# Mutating a minibinder against a CheY-like receiver protein

The target is a CheY-like receiver protein from Sagittula.

Target sequence: MKRTPNVIVIEDNDDDYEALTFAFEQDGAAGLDIERCTTAQEAENSLVRLRNRTDIAREDRVLIILDLRLPGLSGFELLKTMRQDPHLRRIPVIVLSSSSNQSDVIESYVTGANAYIRKPRNFDGYLKMVASFRMFWTGCAELPVLG

Starting binder: SERKKFLKKAFKQGLKIRKMVEEVKKNGMEAVKDVKLEEDLNILAAPFNESLKSGKLTEEYKELLKEVLAED

Predicted starting complex, target first:
């Protein structure tokens, strides 16, 4: 039996986080463990824990949903740090941002994002987004594990 | 089916994104300033992302990718 994937949501806006988690619940994604980080320090602490998990089974999965705008740290810097770390470089990262700036989209992919999604304007948009995550997830037989 | 059509479009955009990234690394951001991406297809960069190389695609996704590559 495969383990439910872990999702780390790096998002300081309560309304945006709540919309996302409610959309996951309505989509019926069974048993997702969602961890929230609201600050750069919390995000760094979570990455340290991921980096130090040396006994994680290969079927353990981590997906990161990253808001580019964090208090105290640029989301691009966080992503760059992850991609430069041999223990973290394979973790899939979906950037979820309010920015429509084309250069942010391009820079996200160049820095190593797996997807860039503009934050939806309404809850129906969040539902469509989560359904698309589900398609993405089912297309990857296994997500990378640390190590 | 509608799901298959959506996935094929998403894979085509994923390949476009891969080319864009390679072009930026080679020639800088100015080289791709005119590239246009469809927002509803931005979710599927995974087939070409190096961080997912060891994470295997399902057979369905492998076949869809092969179909997309054959069309180009």
């Amino acid at each position: 039996m495969k383990r439910t994937p872990n999702v780390i949501v790096i998002e300081d806006n309560d309304d945006d986080y709540e919309a996302l988690t409610f959309a996951f619940e309505q989509d019926g994604a069974a048993g997702l463990d969602i961890e929230r980080c609201t600050t750069a320090q919390e995000a760094e602490n979570s990455l340290v824990r991921l980096r130090n998990r040396t006994d994680i089974a290969r079927e353990d999965r981590v997906l990161i949903i990253l808001d580019l705008r964090l208090p105290g740290l640029s989301g691009f810097e966080l992503l760059k740090t992850m991609r430069q770390d041999p223990h973290l470089r394979r973790i899939p990262v979906i950037v979820l941002s309010s920015s429509s700036n084309q250069s942010d989209v391009i820079e996200s992919y160049v820095t190593g994002a797996n997807a860039y999604i503009r934050k939806p304007r309404n809850f129906d948009g969040y539902l469509k987004m989560v359904a698309s995550f589900r398609m993405f997830w089912t297309g990857c037989a296994e997500l990378p594990v640390l190590g | 089916s509608e799901r298959k059509k959506f996935l094929k479009k998403a894979f085509k955009q994923g390949l476009k994104i891969r080319k864009m990234v390679e072009e930026v690394k080679k020639n800088g951001m100015e080289a791709v300033k005119d590239v246009k991406l469809e927002e509803d297809l931005n979710i599927l960069a995974a087939p070409f992302n190096e961080s997912l190389k060891s994470g295997k695609l399902t057979e369905e996704y492998k076949e869809l990718l092969k179909e997309v590559l054959a069309e180009d």

Nobody has measured binding here: every structure and outcome below is a computer prediction.

## Step 1

If Leu7→Phe, Val24→Pro and Glu39→Ile are engineered into the starting binder, the target is predicted to find it a far looser partner. Originally, binder Leu7 touches target Met135, Val24 touches target Val110, and Glu39 forms a salt bridge with target Arg118. The variant has no reliable bound arrangement. Proline disrupts helices and isoleucine cannot pair with a charge, but the effects can't be separated. The starting binder remains the template, meaning the best design so far.

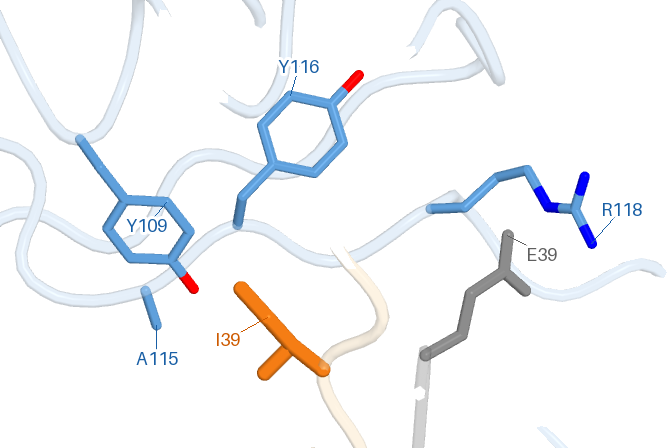
Glu39→Ile overlaid on the earlier pose near target Tyr109, Tyr116 and Arg118, with the old side chain gray, the new one orange and target residues blue. Each close-up shows one of several predicted models, with close polar atoms joined by dashes; only those that persist from model to model count as bonds in the text.

## Step 2

The Val35→Ala variant looks like a worse binder than the template in the prediction. This loop position keeps its backbone hydrogen bond to target Gln102. Elsewhere, binder Ala46 gains contact with target Tyr109 and Asn114, while binder Met20 loses Tyr109. Perhaps the smaller side chain supports the loop less well.

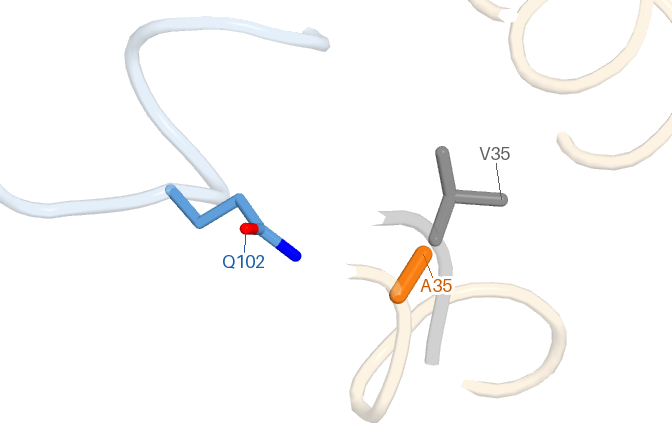
Val35→Ala beside target Gln102.

## Step 3

Under Val21→Phe, predicted affinity goes down sharply. In the binder's first helix, Val21 nestles against target Tyr109 and Val110. With phenylalanine, no convincing complex emerges. The ring is just as hydrophobic but much larger, so crowding is the likely problem.

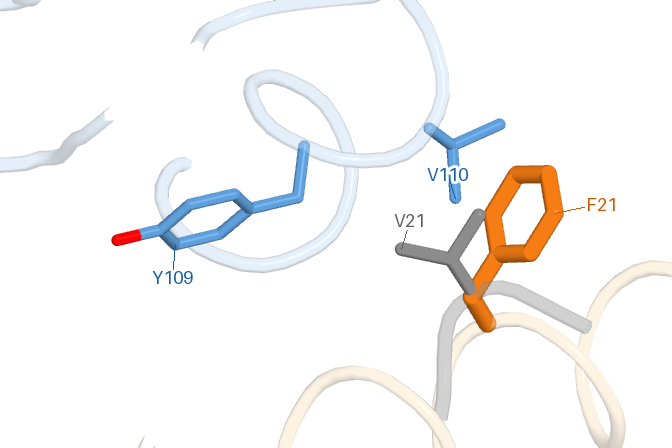
Val21→Phe with target Tyr109 and Val110.

## Step 4

Provided Leu44→Arg is present, the binder's hold is expected to loosen. Leu44, in the second helix, only grazes target Asn114 and Phe136. Arginine reaches target Tyr109 instead, and binder Met20 loses that ring. Binder Phe6 and Glu50 pick up target Ser132 and Arg89, respectively, but apparently don't compensate.

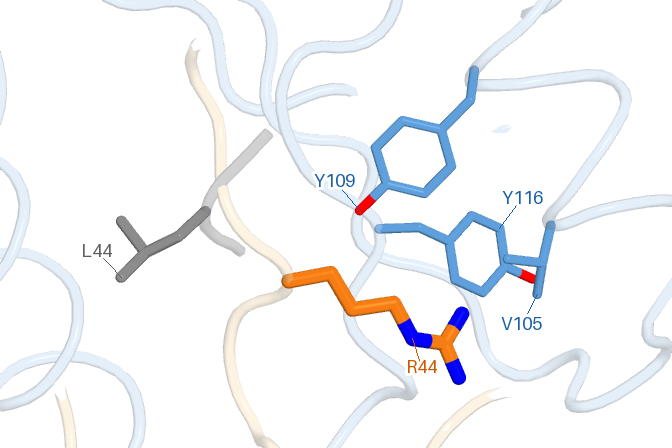
Leu44→Arg near target Val105, Tyr109 and Tyr116, with the old binder overlaid on the new pose.

## Step 5

If Met29→Lys, Pro47→Ile and Glu50→Gln are introduced, modelled binding improves. Loop residue Met29 rested on target Ser103 and Ile106, whereas lysine forms a salt bridge with target Glu107. Neither Pro47 nor Glu50, both in the second helix, had a stable contact. Now Ile47 lies against target Phe136, Leu143 and Pro144, while Gln50 hydrogen-bonds to target Asn114 and touches Cys140.

The binder repositions, and its Tyr61 leaves target Gly139. Charge pairing and hydrophobic burial are both plausible benefits, though neither is isolated. All three mutations enter the template.

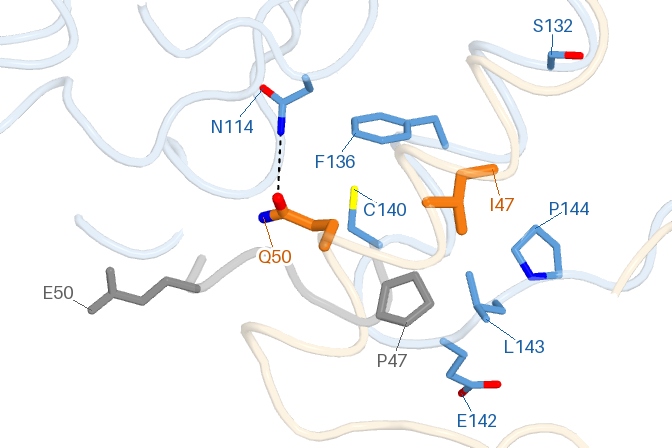
Pro47→Ile and Glu50→Gln near target Asn114, Phe136, Cys140, Leu143 and Pro144, with the old binder overlaid on the new pose.

## Step 6

Next come Ile43→Gly, Ile47→Leu and Tyr61→Asp, and predicted affinity is much worse. In the template, Ile43 sits among target Ile94, Ile117, Ser132 and Phe133, and Ile47 covers target Phe136, Leu143 and Pro144. Tyr61, in the third helix, meets target Leu143 and hydrogen-bonds to the Pro144 backbone. The variant cannot be placed reliably. Glycine and aspartate both give up considerable nonpolar surface, so the conservative leucine can't be judged separately.

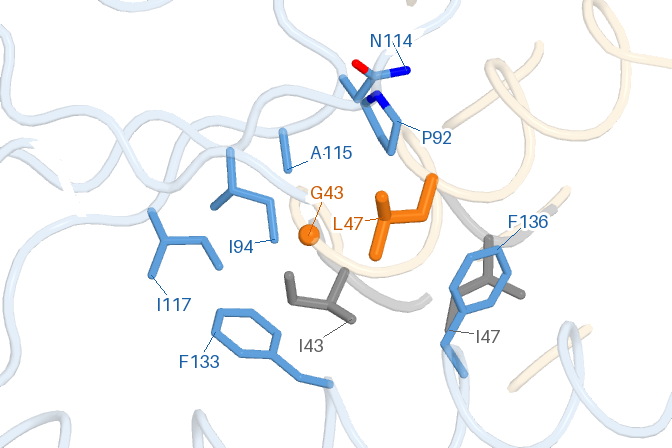
Ile47→Leu and Ile43→Gly near target Ile94, Ile117, Phe133 and Phe136.

## Step 7

With Met20→Arg engineered in, the target should find this a far looser partner, according to the prediction. Met20 extends from the first helix onto target Ile106 and Tyr109, and replacing it leaves no credible docking arrangement. Arginine is also long and flexible, but probably brings a charge to a patch that prefers nonpolar atoms.

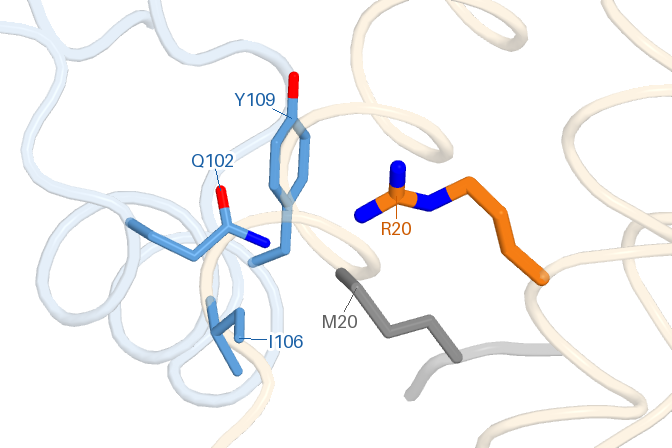
Met20→Arg overlaid on the earlier pose near target Gln102, Ile106 and Tyr109.

## Step 8

The Val35→Ile variant is computed to be a better binder than the template. The backbone hydrogen bond to target Gln102 persists. Binder Asp34 now touches Gln102 too, and binder Leu44 reaches target Met135, although binder Ile47 loses target Leu143. Given the alanine result, a somewhat larger branched side chain may brace this loop. Ile35 is carried forward.

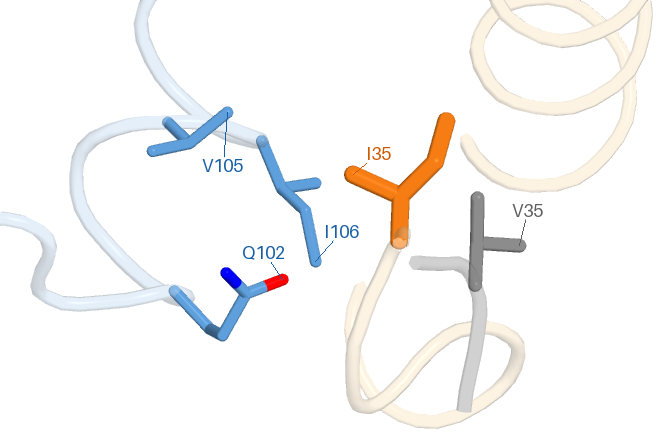
Val35→Ile near target Gln102, Val105 and Ile106.

## Step 9

Under Leu44→Phe, Gln50→Lys and Ser51→Thr, computed affinity falls steeply. Position 44 trades target Met135 for Pro144. Position 50 leaves target Cys140 to lean on Phe136 and hydrogen-bond to its backbone, and position 51 loses its faint touch on target Leu143. The binder shifts, taking its Asp34 off target Gln102. The larger side chains may force a poorer overall fit.

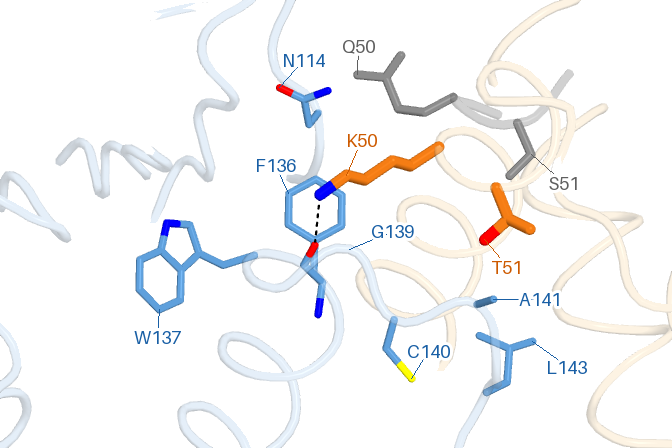
Gln50→Lys and Ser51→Thr near target Phe136, Cys140 and Leu143.

## Step 10

Provided Val32→Ile, Ile43→Lys and Gln50→Ala are present, the predicted hold loosens greatly. Loop residue Val32 sat on target Ile106, which isoleucine merely brushes. Ile43 contacted target Ile94, Ile117, Ser132, Phe133 and Phe136, but lysine keeps only Ser132. Ala50 loses target Cys140, and the binder moves. A charge in the hydrophobic pocket is the leading suspect, though it isn't tested alone.

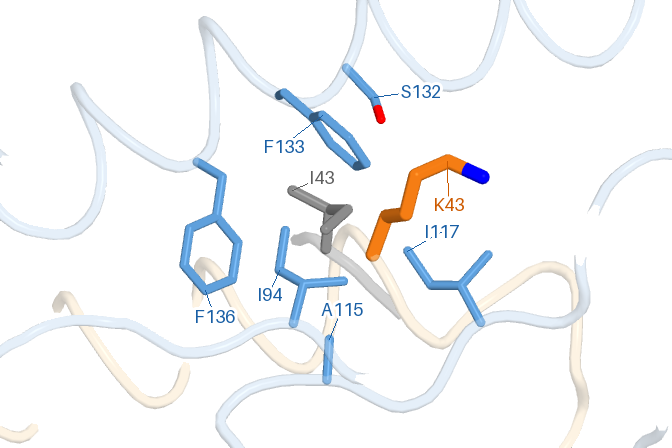
Ile43→Lys with target Ile94, Ile117, Ser132, Phe133 and Phe136.

## Step 11

If Leu37→Val, Glu39→Gln and Ile47→Phe are introduced, binding is predicted to weaken greatly. In the binder's loop, the shorter Val37 no longer reaches target Tyr109. Neutral Gln39 gives up the salt bridge to target Arg118. Phe47 keeps target Phe136 but exchanges Met135 for Cys140, while binder Ala46 loses Phe136. Any of these losses could contribute.

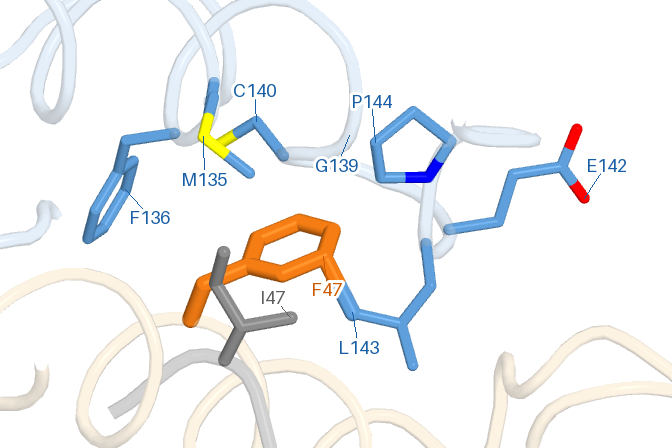
Ile47→Phe near target Met135, Phe136 and Cys140.

## Step 12

Lys29→Asp, Ile35→Tyr and Ser54→Thr go in together, and modelled affinity worsens. Asp29 loses the salt bridge to target Glu107, whose charge it now shares. Tyr35 loses the backbone hydrogen bond to target Gln102, suggesting that a ring may be too much for this loop. Thr54 gives up serine's marginal contact with target Leu143. Binder Ile47 and Tyr61 gain Leu143, apparently without making up the difference.

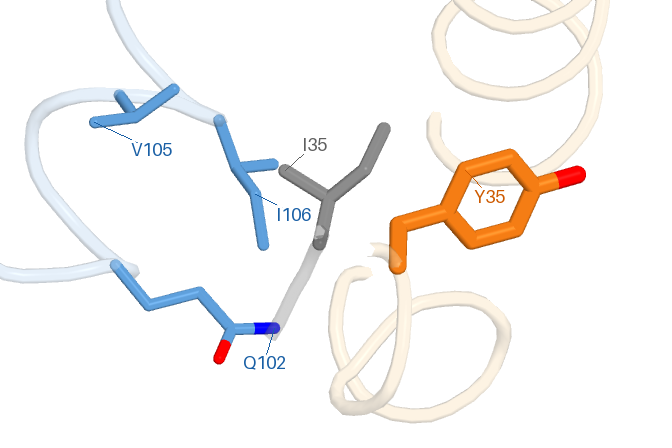
Ile35→Tyr near target Gln102, Val105 and Ile106.

## Step 13

If Leu7→Met is engineered in, the target is expected to find the binder a tighter partner. In the current template, this first-helix leucine has no lasting target contact. Methionine reaches Pro144 and Leu146 in the target's C-terminal loop, probably helped by its longer, unbranched chain.

Binder Arg3 also gains a hydrogen bond to the target Val145 backbone, binder Phe11 meets target Leu143, and binder Ile47 meets target Ala141. Binder Glu39 loses its packing against target Arg118 but keeps the salt bridge. Met7 joins the template.

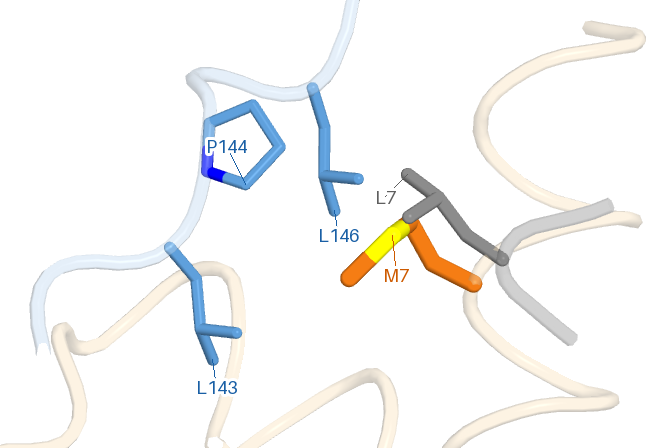
Leu7→Met with target Leu143, Pro144 and Leu146.

## Step 14

The variant with Val24→Glu, Leu37→Gln and Ile47→His looks like a much worse binder in the model. Val24 covered target Val110, Leu37 covered target Tyr109, and Ile47 lay across target Met135, Phe136, Ala141 and Leu143. No trustworthy complex is found. Each mutation puts a polar group against a largely nonpolar surface, which probably explains the combined result.

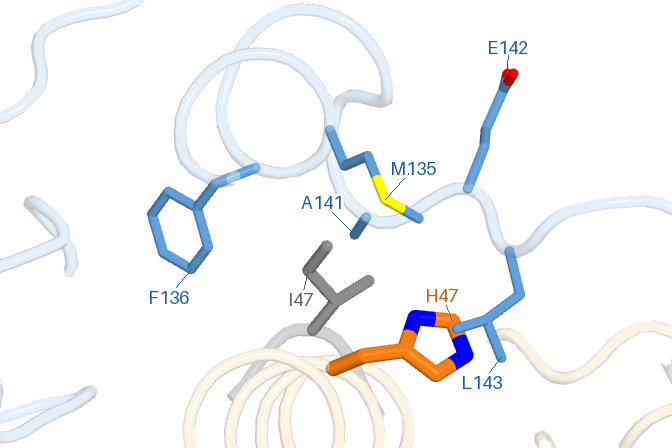
Ile47→His overlaid on the earlier pose near target Met135, Phe136, Ala141 and Leu143.

## Step 15

Under Val21→Ile, predicted affinity holds about steady. Isoleucine retains valine's contact with target Tyr109 but not with Val110. Alongside the phenylalanine result, this suggests room for an extra methylene but not a ring. The template keeps valine.

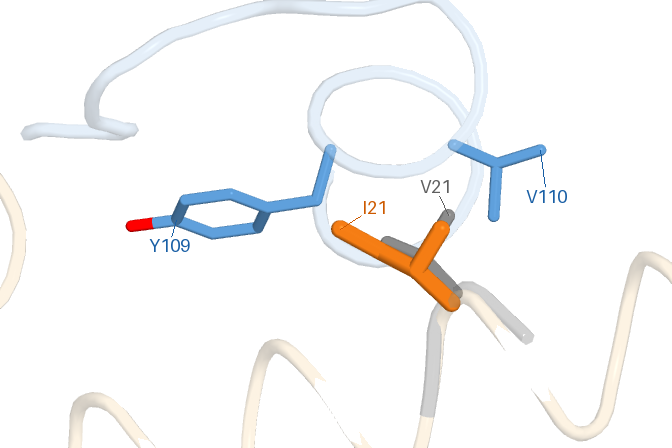
Val21→Ile with target Tyr109 and Val110.

## Step 16

Provided Ile17→Arg, Lys29→Arg and Asp34→Thr are present, the binder's computed hold becomes far looser. Previously, first-helix Ile17 rested on target Tyr109, Lys29 paired with target Glu107, and Asp34 touched target Gln102. The variant has no dependable bound position. Arg29 preserves the charge, so Arg17 on the hydrophobic face is a likelier culprit, but that is an inference.

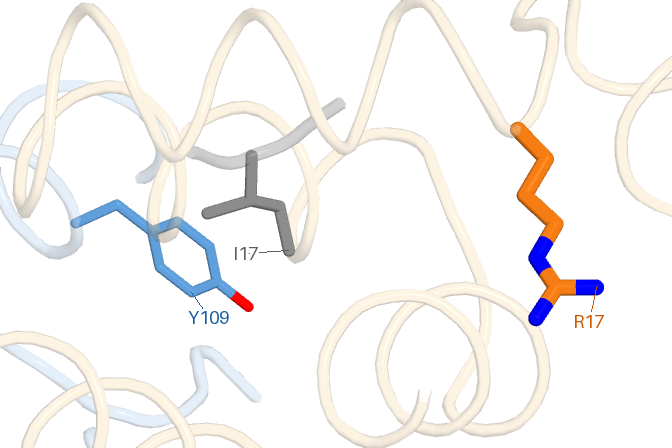
Ile17→Arg overlaid on the earlier pose beside target Tyr109.

## Step 17

If Ser54→Gly is introduced, binding is expected to weaken. Neither residue holds a steady target contact, so the cause seems indirect; glycine may make the second helix floppier. The binder shifts, its Arg3 and Met7 losing the target's C-terminal loop, while its Asn42 and Gln50 gain target Ile117 and Asn114, respectively.

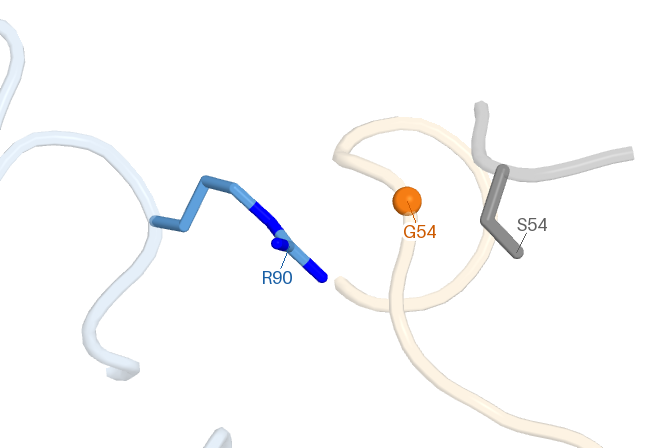
Ser54→Gly with target Arg90.

## Step 18

Now take Met7→Ile, Ala46→Gly and Tyr61→Arg: predicted affinity is worse. Ile7 touches target Leu143 instead of Pro144 and Leu146. Ala46 fitted against target Asn114 and Phe136, whereas glycine only skims Asn114. Tyr61 covered target Leu143, Pro144 and Leu146 and hydrogen-bonded to the Pro144 backbone, but arginine just grazes target Gly139. The binder moves, and new hydrogen bonds from its Gln50 seem not to offset the weakened grip on the C-terminal loop.

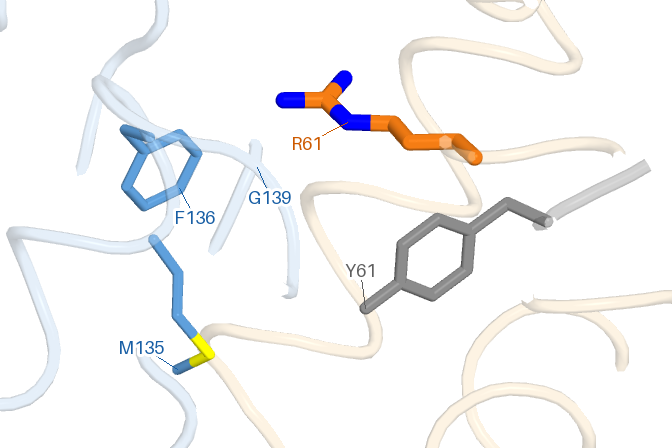
Tyr61→Arg near target Met135, Phe136 and Gly139, with the old binder overlaid on the new pose.

## Step 19

With Phe48→Trp engineered in, the target is predicted to find the binder a looser partner. Phe48, in the second helix, has only a glancing contact with target Leu143, and tryptophan has no steady contact. Binder Met7 loses target Pro144, while binder Ile47 and Gln50 lose target Ala141. The bigger ring may disturb the binder's own packing.

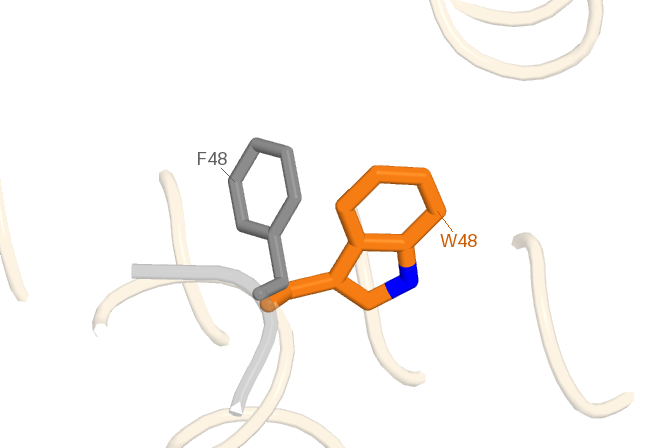
Phe48→Trp, with no target residue close enough to draw.

## What the predictions favor

The best design is the template from step 13, carrying Leu7→Met, Met29→Lys, Val35→Ile, Pro47→Ile and Glu50→Gln. It is predicted to bind far better than the starting design, with a confidently modelled interface.

Final binder: SERKKFMKKAFKQGLKIRKMVEEVKKNGKEAVKDIKLEEDLNILAAIFNQSLKSGKLTEEYKELLKEVLAED

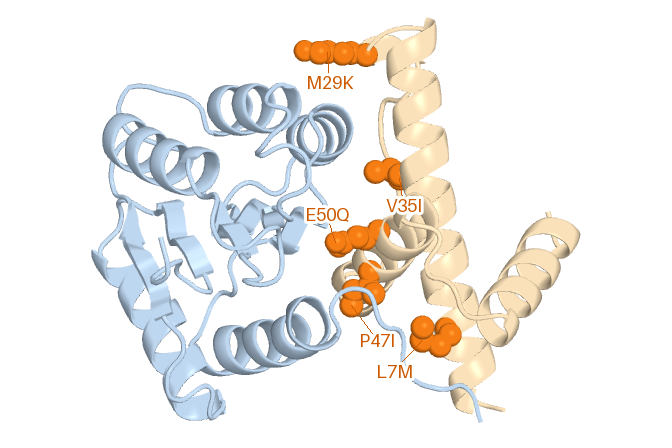
The whole final complex, with the target pale blue, the binder pale orange and side chains that differ from the start as orange spheres.

The predictions favor nonpolar coverage of three target regions. The helical face with Ile106, Tyr109 and Val110 takes aliphatic side chains from binder Ile17, Met20, Val21, Val24 and Leu37. The patch around target Ile117, Phe133, Met135 and Phe136 takes binder Ile43 and Ile47, with a small Ala46 alongside. The target's C-terminal loop, from Leu143 to Leu146, suits a flexible Met7 and aromatic Phe11 and Tyr61 on the binder.

Around these patches, the favored design pairs binder Lys29 with target Glu107 and binder Glu39 with target Arg118. Binder Arg3, Asn42, Ser51 and Tyr61 hydrogen-bond to the target backbone, and a branched Ile35 suits the loop beside target Gln102.

Single mutations argue against arginine at binder positions 20 and 44, larger rings at 21 and 48, alanine at 35 and glycine at 54. Combined mutations suggest, less firmly, avoiding polar or charged side chains on the hydrophobic patches and keeping both salt bridges intact.